Designing a minibinder against a bacterial cupin type-2 domain-containing protein

Target sequence: MFCFLEELGKTDLENGVVLKRLGSGSNLNAVHWDMNDGSVVPLHHHSQEQFGYVIQGALQIVLGEEKNLLKAGDSYFIPPGIPHEFLAVGQTEAIDVFSPLRSVHPDRK

Starting minibinder: QGYFAFNINTPEGREFYELYERYRPYEYLYLFNADYYEEQGMTADEAMEALIKDDPEMLAFLRRLQELQEQ

All structures and changes in binding described here come from computer prediction, and none was measured at the bench.

1. The first trial makes Phe4Pro, Ala5Asn and Ile8Leu in the binder's N-terminal loop, with Leu68Met in helix 3. The parent, here the starting design, has no reliable placement on the target, so the old residues have no assignable contacts. Predicted affinity falls. The variant is also unplaced, and no one change can be blamed.

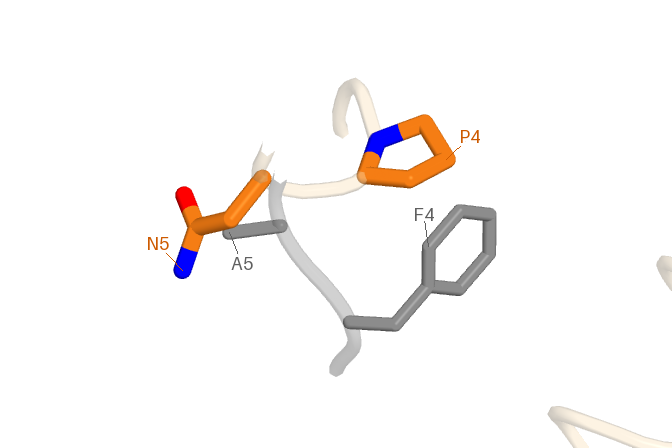
Ala5Asn and Phe4Pro, with the parent overlaid on the new pose: old side chains are gray and new ones orange, while target residues, blue in these close-ups, are too distant to appear. The close-ups each come from a single predicted structure, whose polar contacts are dashed; some don't hold up in repeat predictions, and the text doesn't count them.

2. Asn33Arg puts a long, positive side chain in place of a small amide in helix 1 of the undocked parent. The prediction is about level. No defined pose emerges, and the change is set aside.

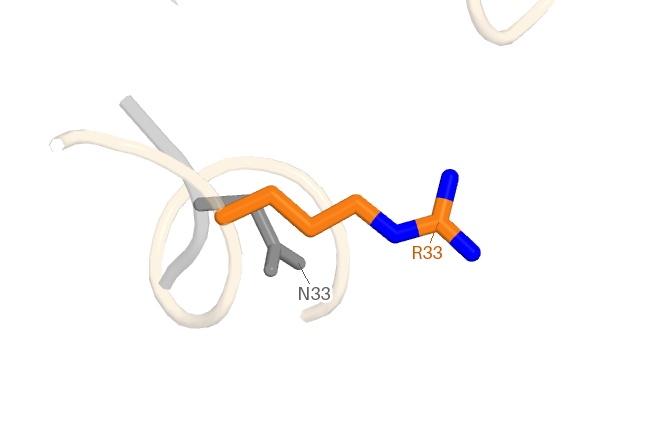
Asn33Arg, with no target residue near enough to draw.

3. Gln1Trp and Ile8Ser in the loop are combined with Tyr17Arg and Leu31Met in helix 1, all at positions without established partners. This variant comes out behind in the prediction. It too lacks a dependable pose, so contacts offer no explanation.

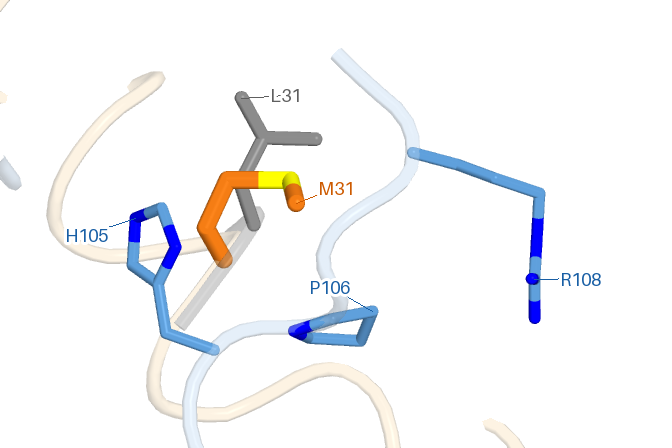
Leu31Met, with the parent overlaid on the new pose, near target His105, Pro106 and Arg108.

4. Asn9Lys adds a positive charge to the loop, where the asparagine has no known partner. Predicted affinity holds steady. The placement remains uncertain and the parent stays.

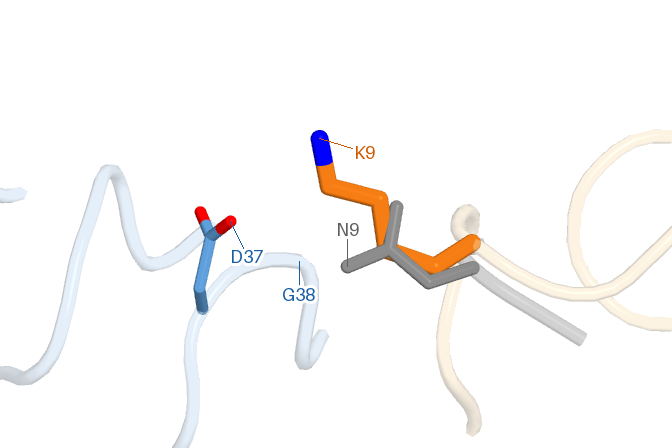
Asn9Lys beside target Asp37 and Gly38.

5. Arg24Lys, at a helix 1 position with no assigned contacts, keeps the charge but trades guanidinium for a smaller amine. The prediction hardly moves. The binder still has no settled site, and the change is not kept.

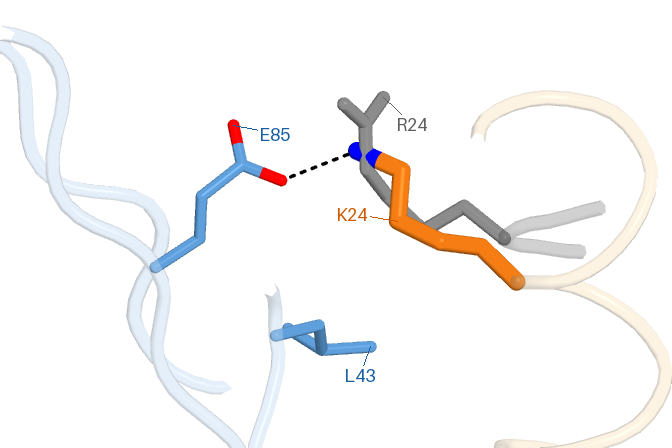
Arg24Lys with target Leu43 and Glu85.

6. Phe6Met replaces a loop aromatic, whose partners are undefined, with a flexible thioether. Predicted affinity falls. The ring may be useful, although two unreliable poses cannot show how.

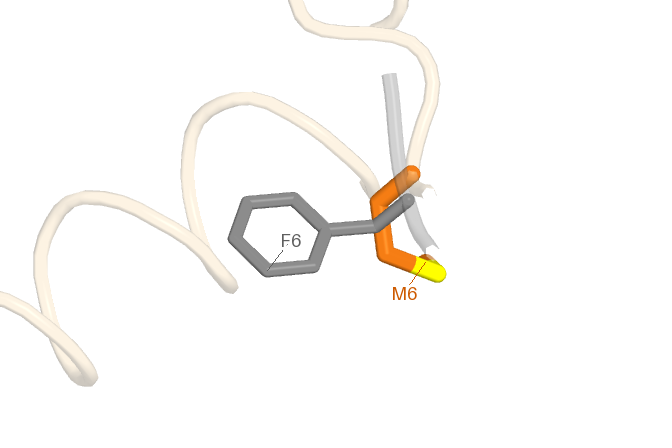
Phe6Met, with the parent overlaid on the new pose and no target residue in range.

7. Tyr3His offers a smaller, more polar ring at another loop position without assigned contacts. Variant and parent are roughly tied in the prediction. Neither docks convincingly, and tyrosine stays.

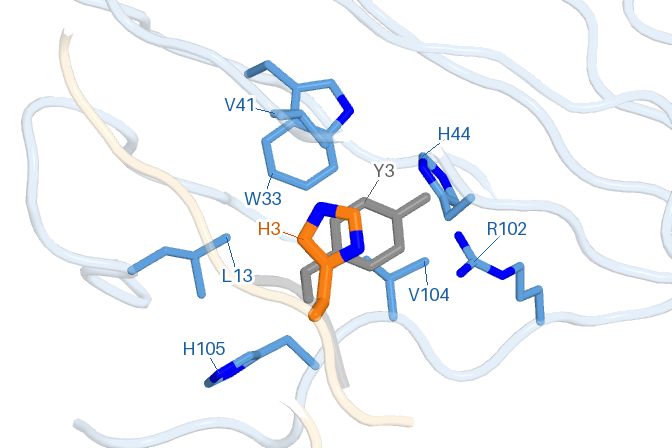
Tyr3His among target Trp33, Val41, His44, Arg102 and Val104.

8. Tyr3Phe and Ala5Gly in the loop come with Tyr28Trp in helix 1 and Gln71Arg at the C-terminus, again on the unplaced parent. The combination comes out behind in the prediction. With no trustworthy pose, the effects of the lost hydroxyl, looser backbone, larger ring and added charge cannot be separated.

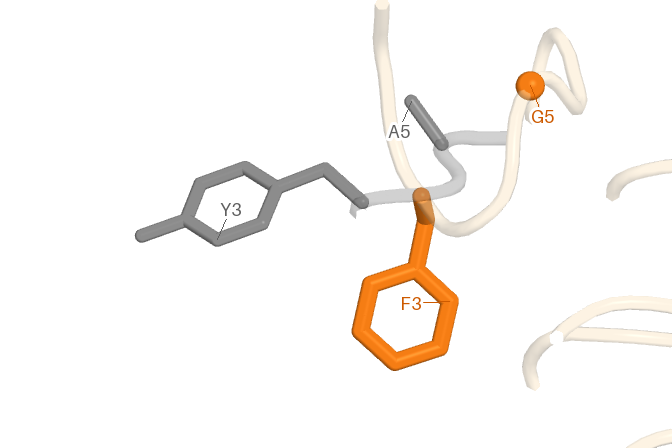
Tyr3Phe and Ala5Gly, with the parent overlaid on the new pose and no target residue nearby.

9. Tyr3Pro, Phe6Leu and Ile8Ala in the loop, with Phe32Ile in helix 1, remove three aromatic rings and shorten an aliphatic side chain, none with defined contacts. Predicted affinity falls. The pose stays unresolved, so the loss of hydrophobic surface is only a possible cause.

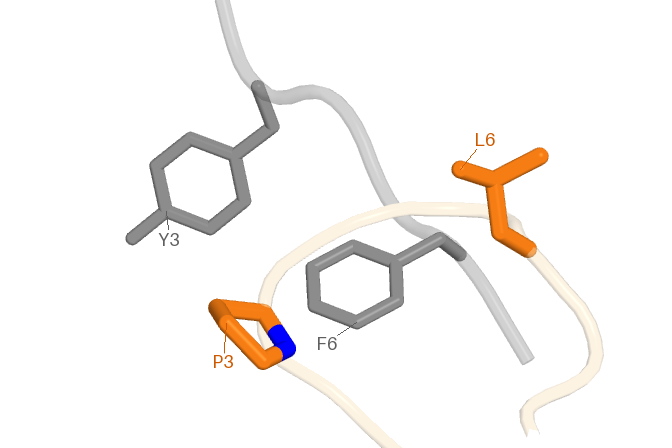
Tyr3Pro and Phe6Leu, with the parent overlaid on the new pose and no target residue in range.

10. Phe4Asn swaps a loop ring with no established partner for a small polar amide. The variant comes out behind in the prediction. It has no reliable interface to explain why, and the starting design remains the parent.

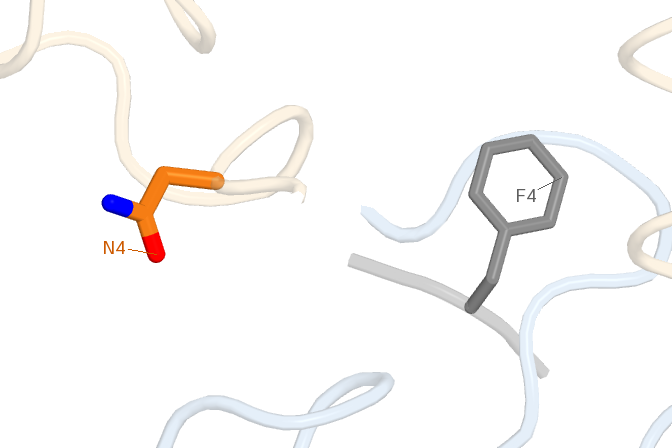
Phe4Asn, with the parent overlaid on the new pose and no target residue close by.

11. Glu27Tyr replaces an acid in helix 1, likewise without assigned contacts, with a neutral aromatic. Predicted affinity rises, and the binder now takes a defined pose. Tyr27 lies against target Leu43, His44 and His45, and hydrogen bonds to both the backbone and the side chain of His45. A ring with a hydroxyl probably suits this partly greasy, partly polar loop better than a carboxylate does. This becomes the parent.

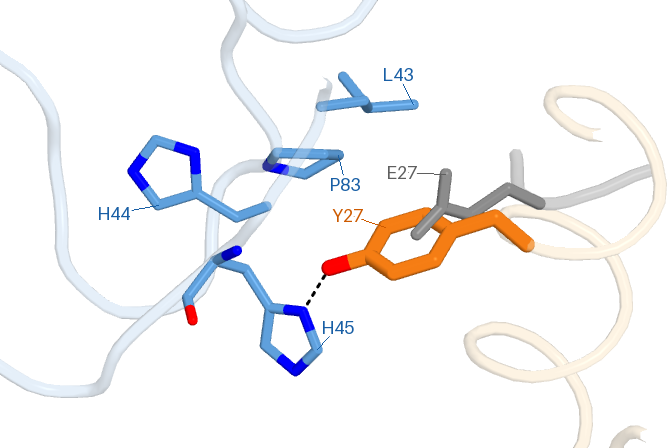
Glu27Tyr with target Leu43, His44, His45 and Pro83.

12. Asn33Arg returns on the docked parent, where Asn33 makes no lasting contact with the target. This time it comes out ahead in the prediction and is carried forward. Arg33 makes no lasting contact either, so the interface does not explain the gain. Compared with trial 2, the result suggests that a change's value depends on its background.

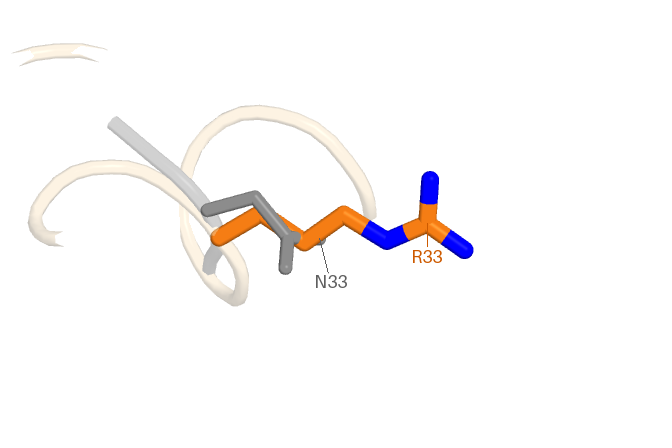
Asn33Arg, with no target residue within drawing distance.

13. Tyr3Trp, Arg24Lys, Tyr27Asn and Glu70Ile are made together. Binder Tyr3 nestles among target Trp33, Val41, His44, Arg102 and Val104, hydrogen bonding to His44 and Arg102 and, through its backbone, to His105. Arg24 rests on target Leu43 and forms a salt bridge with Glu85. Tyr27 covers target Leu43 and His44 and bonds to His45, while Glu70, in helix 3, has no steady partner. Predicted affinity falls. Trp3 touches only target Leu13 and Val41, without the hydrogen bonds, and Asn27 merely grazes Leu43. Lys24 keeps the arginine's contacts and Ile70 makes none. Elsewhere, binder Asn7 meets target Ser39, and binder Glu21 approaches the like-charged target Glu85. The two lost tyrosines are the likeliest cause, though neither is isolated.

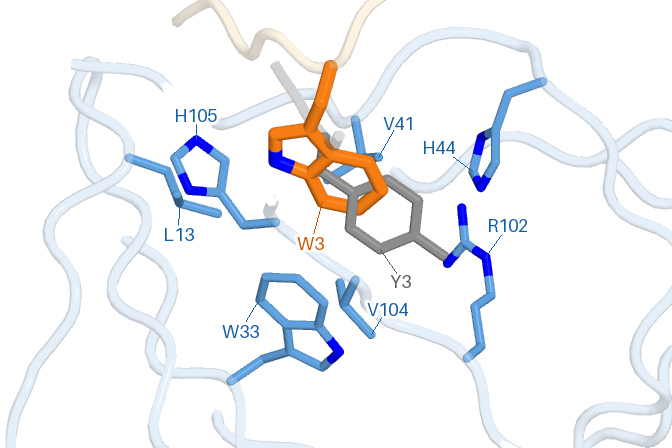
Tyr3Trp with target Leu13, Trp33, Val41, His44, Arg102 and Val104.

14. Ala50Glu adds an acid to helix 2, where the alanine has no persistent target contact. Predicted affinity is essentially unchanged. The glutamate finds no partner either, which fits a position outside the interface, and the parent stays.

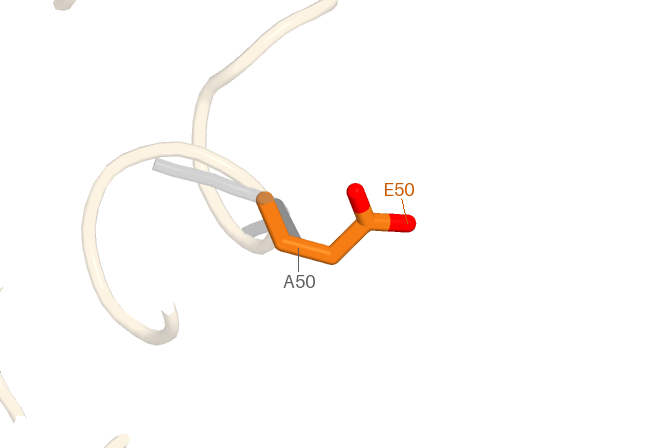
Ala50Glu, with no target residue near enough to show.

15. Tyr3Asn, Phe4Tyr, Ala5Leu and Phe6Val rewrite a stretch of the binder's loop. Tyr3 occupies the pocket around target Trp33, His44 and Arg102, and Phe4 leans on target Pro42. Ala5 touches target Val17 and bonds through its backbone to Asn15. Phe6 lies on target Val40 and Pro42 and pairs backbone to backbone with Val40. Predicted affinity falls sharply, and the defined pose disappears. The stretch appears to be a major anchor, with side chains that hold its backbone against the target's strand, but the individual changes cannot be weighed.

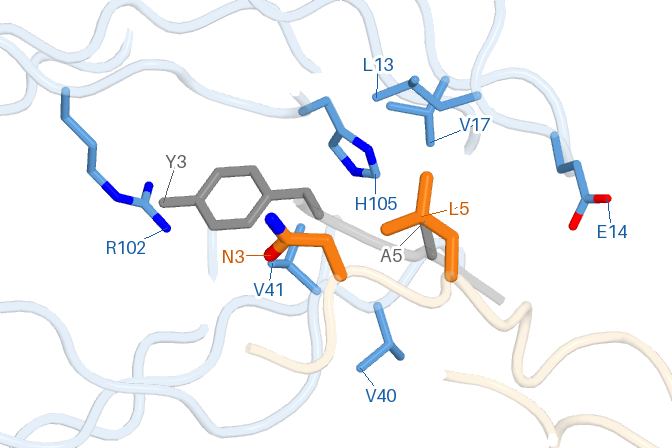
Tyr3Asn and Ala5Leu with target Leu13, Val17, Val40, Val41, Arg102 and His105.

16. Ile52Ser puts a small polar residue in place of a branched hydrophobe in helix 2 that has no steady contact with the target. The variant comes out far ahead in the prediction and becomes the parent. Ser52 also stays off the target, but other contacts shift. Binder Asn7 now meets target Asn15 and Ser39, and binder Leu31 reaches Leu43. Meanwhile Ile8 leaves target Leu87, and Tyr27 gives up His44 and its bond to the His45 backbone. Altered packing within the binder may reseat the binding face, although these exchanges hardly account for so large a gain.

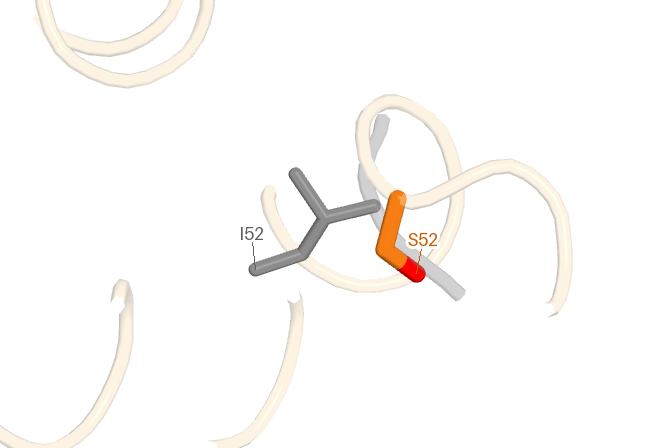
Ile52Ser, with the parent overlaid on the new pose and no target residue in range.

17. Leu31Met is tried alone. This helix 1 leucine sits against target Leu43, His44, His45 and Pro83, and its backbone hydrogen bonds to His45. Predicted affinity falls steeply. Met31 holds no steady contact, and the loss spreads: binder Tyr28, Phe32 and Leu65 leave target Gly64, Pro83 and Pro42, respectively. Binder Ile8, Tyr17 and Tyr27 pick up target Leu87, Val40 and Pro42, in that order, evidently without compensating. Leucine's compact, branched shape probably seats the helix in a way that the more flexible methionine cannot, so hydrophobicity alone seems insufficient.

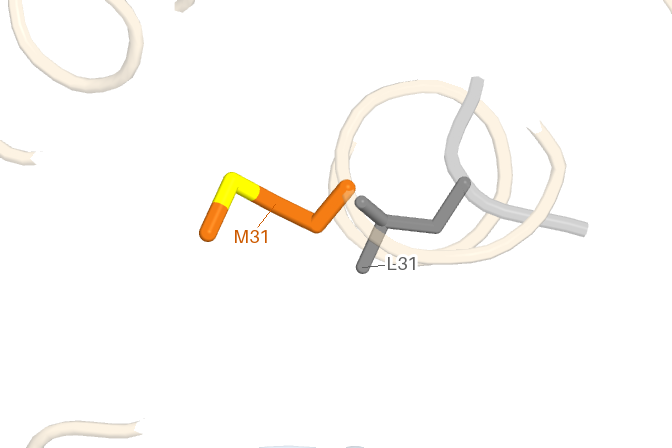
Leu31Met, with the parent overlaid on the new pose and no target residue close enough to draw.

18. Leu19Lys, Arg24Lys and Glu38Asp in helix 1 are joined by Ala50Glu in helix 2. Of the old residues, only Arg24 steadily engages the target, resting on Leu43 and pairing with Glu85, but also lying near the positive Lys67. Predicted affinity rises, and all four changes are kept. Lys24 retains Leu43 and the salt bridge without the close approach to Lys67. The other three remain off the interface, and binder Asn7 loses its packing against target Ser39. Less charge repulsion may help, but no single change earns the credit, and both Arg24Lys and Ala50Glu were neutral alone in earlier parents.

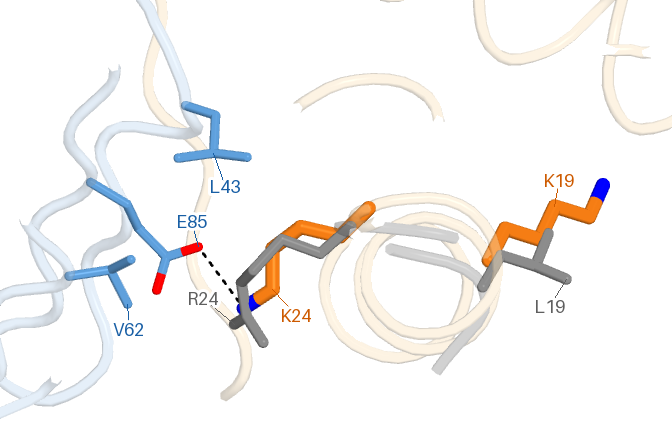
Arg24Lys and Leu19Lys, with target Leu43, Val62 and Glu85.

The best design is that of trial 18, which has a confidently modelled interface and is far ahead of the start in predicted affinity. It carries Leu19Lys, Arg24Lys, Glu27Tyr, Asn33Arg, Glu38Asp, Ala50Glu and Ile52Ser.

Final minibinder: QGYFAFNINTPEGREFYEKYERYKPYYYLYLFRADYYDEQGMTADEAMEELSKDDPEMLAFLRRLQELQEQ

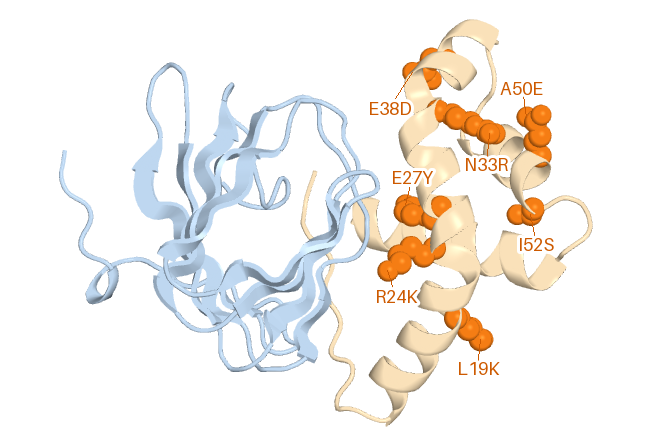
The final complex, with the target pale blue, the binder pale orange and side chains that differ from the start as orange spheres.

The predictions favor a binder that grips this target in two ways. The first is an extended loop running along the target strand from Gly38 to Val41, with binder Phe6 and Ile8 pairing backbones with Val40 and Gly38. Tyrosine at binder position 3 packs among target Trp33, His44, Arg102 and Val104 and bonds to Arg102. Phenylalanines at 4 and 6 cover target Pro42, a small Ala5 fits against Val17, and the amides of binder Asn7 and Asn9 bond to target Asp37 and, for Asn7, Ser39. Most of these preferences rest on modelled contacts and grouped changes.

The second is a helix face over target Leu43 and its surroundings. Here the predictions favor leucine at binder position 31 and tyrosine at 27, with the aromatic Tyr28 and Phe32 on target Pro83. Target Glu85 takes a hydrogen bond from binder Tyr20 and a salt bridge from a positive residue at 24. From helix 3, binder Leu65 adds packing on target Pro42, and Gln69 bonds to the Leu43 backbone. Away from the interface, serine at 52 and arginine at 33 are favored for reasons the contacts leave open. The predictions argue against stripping aromatics from the binder's loop, returning to an acid at 27, or replacing Leu31 with methionine.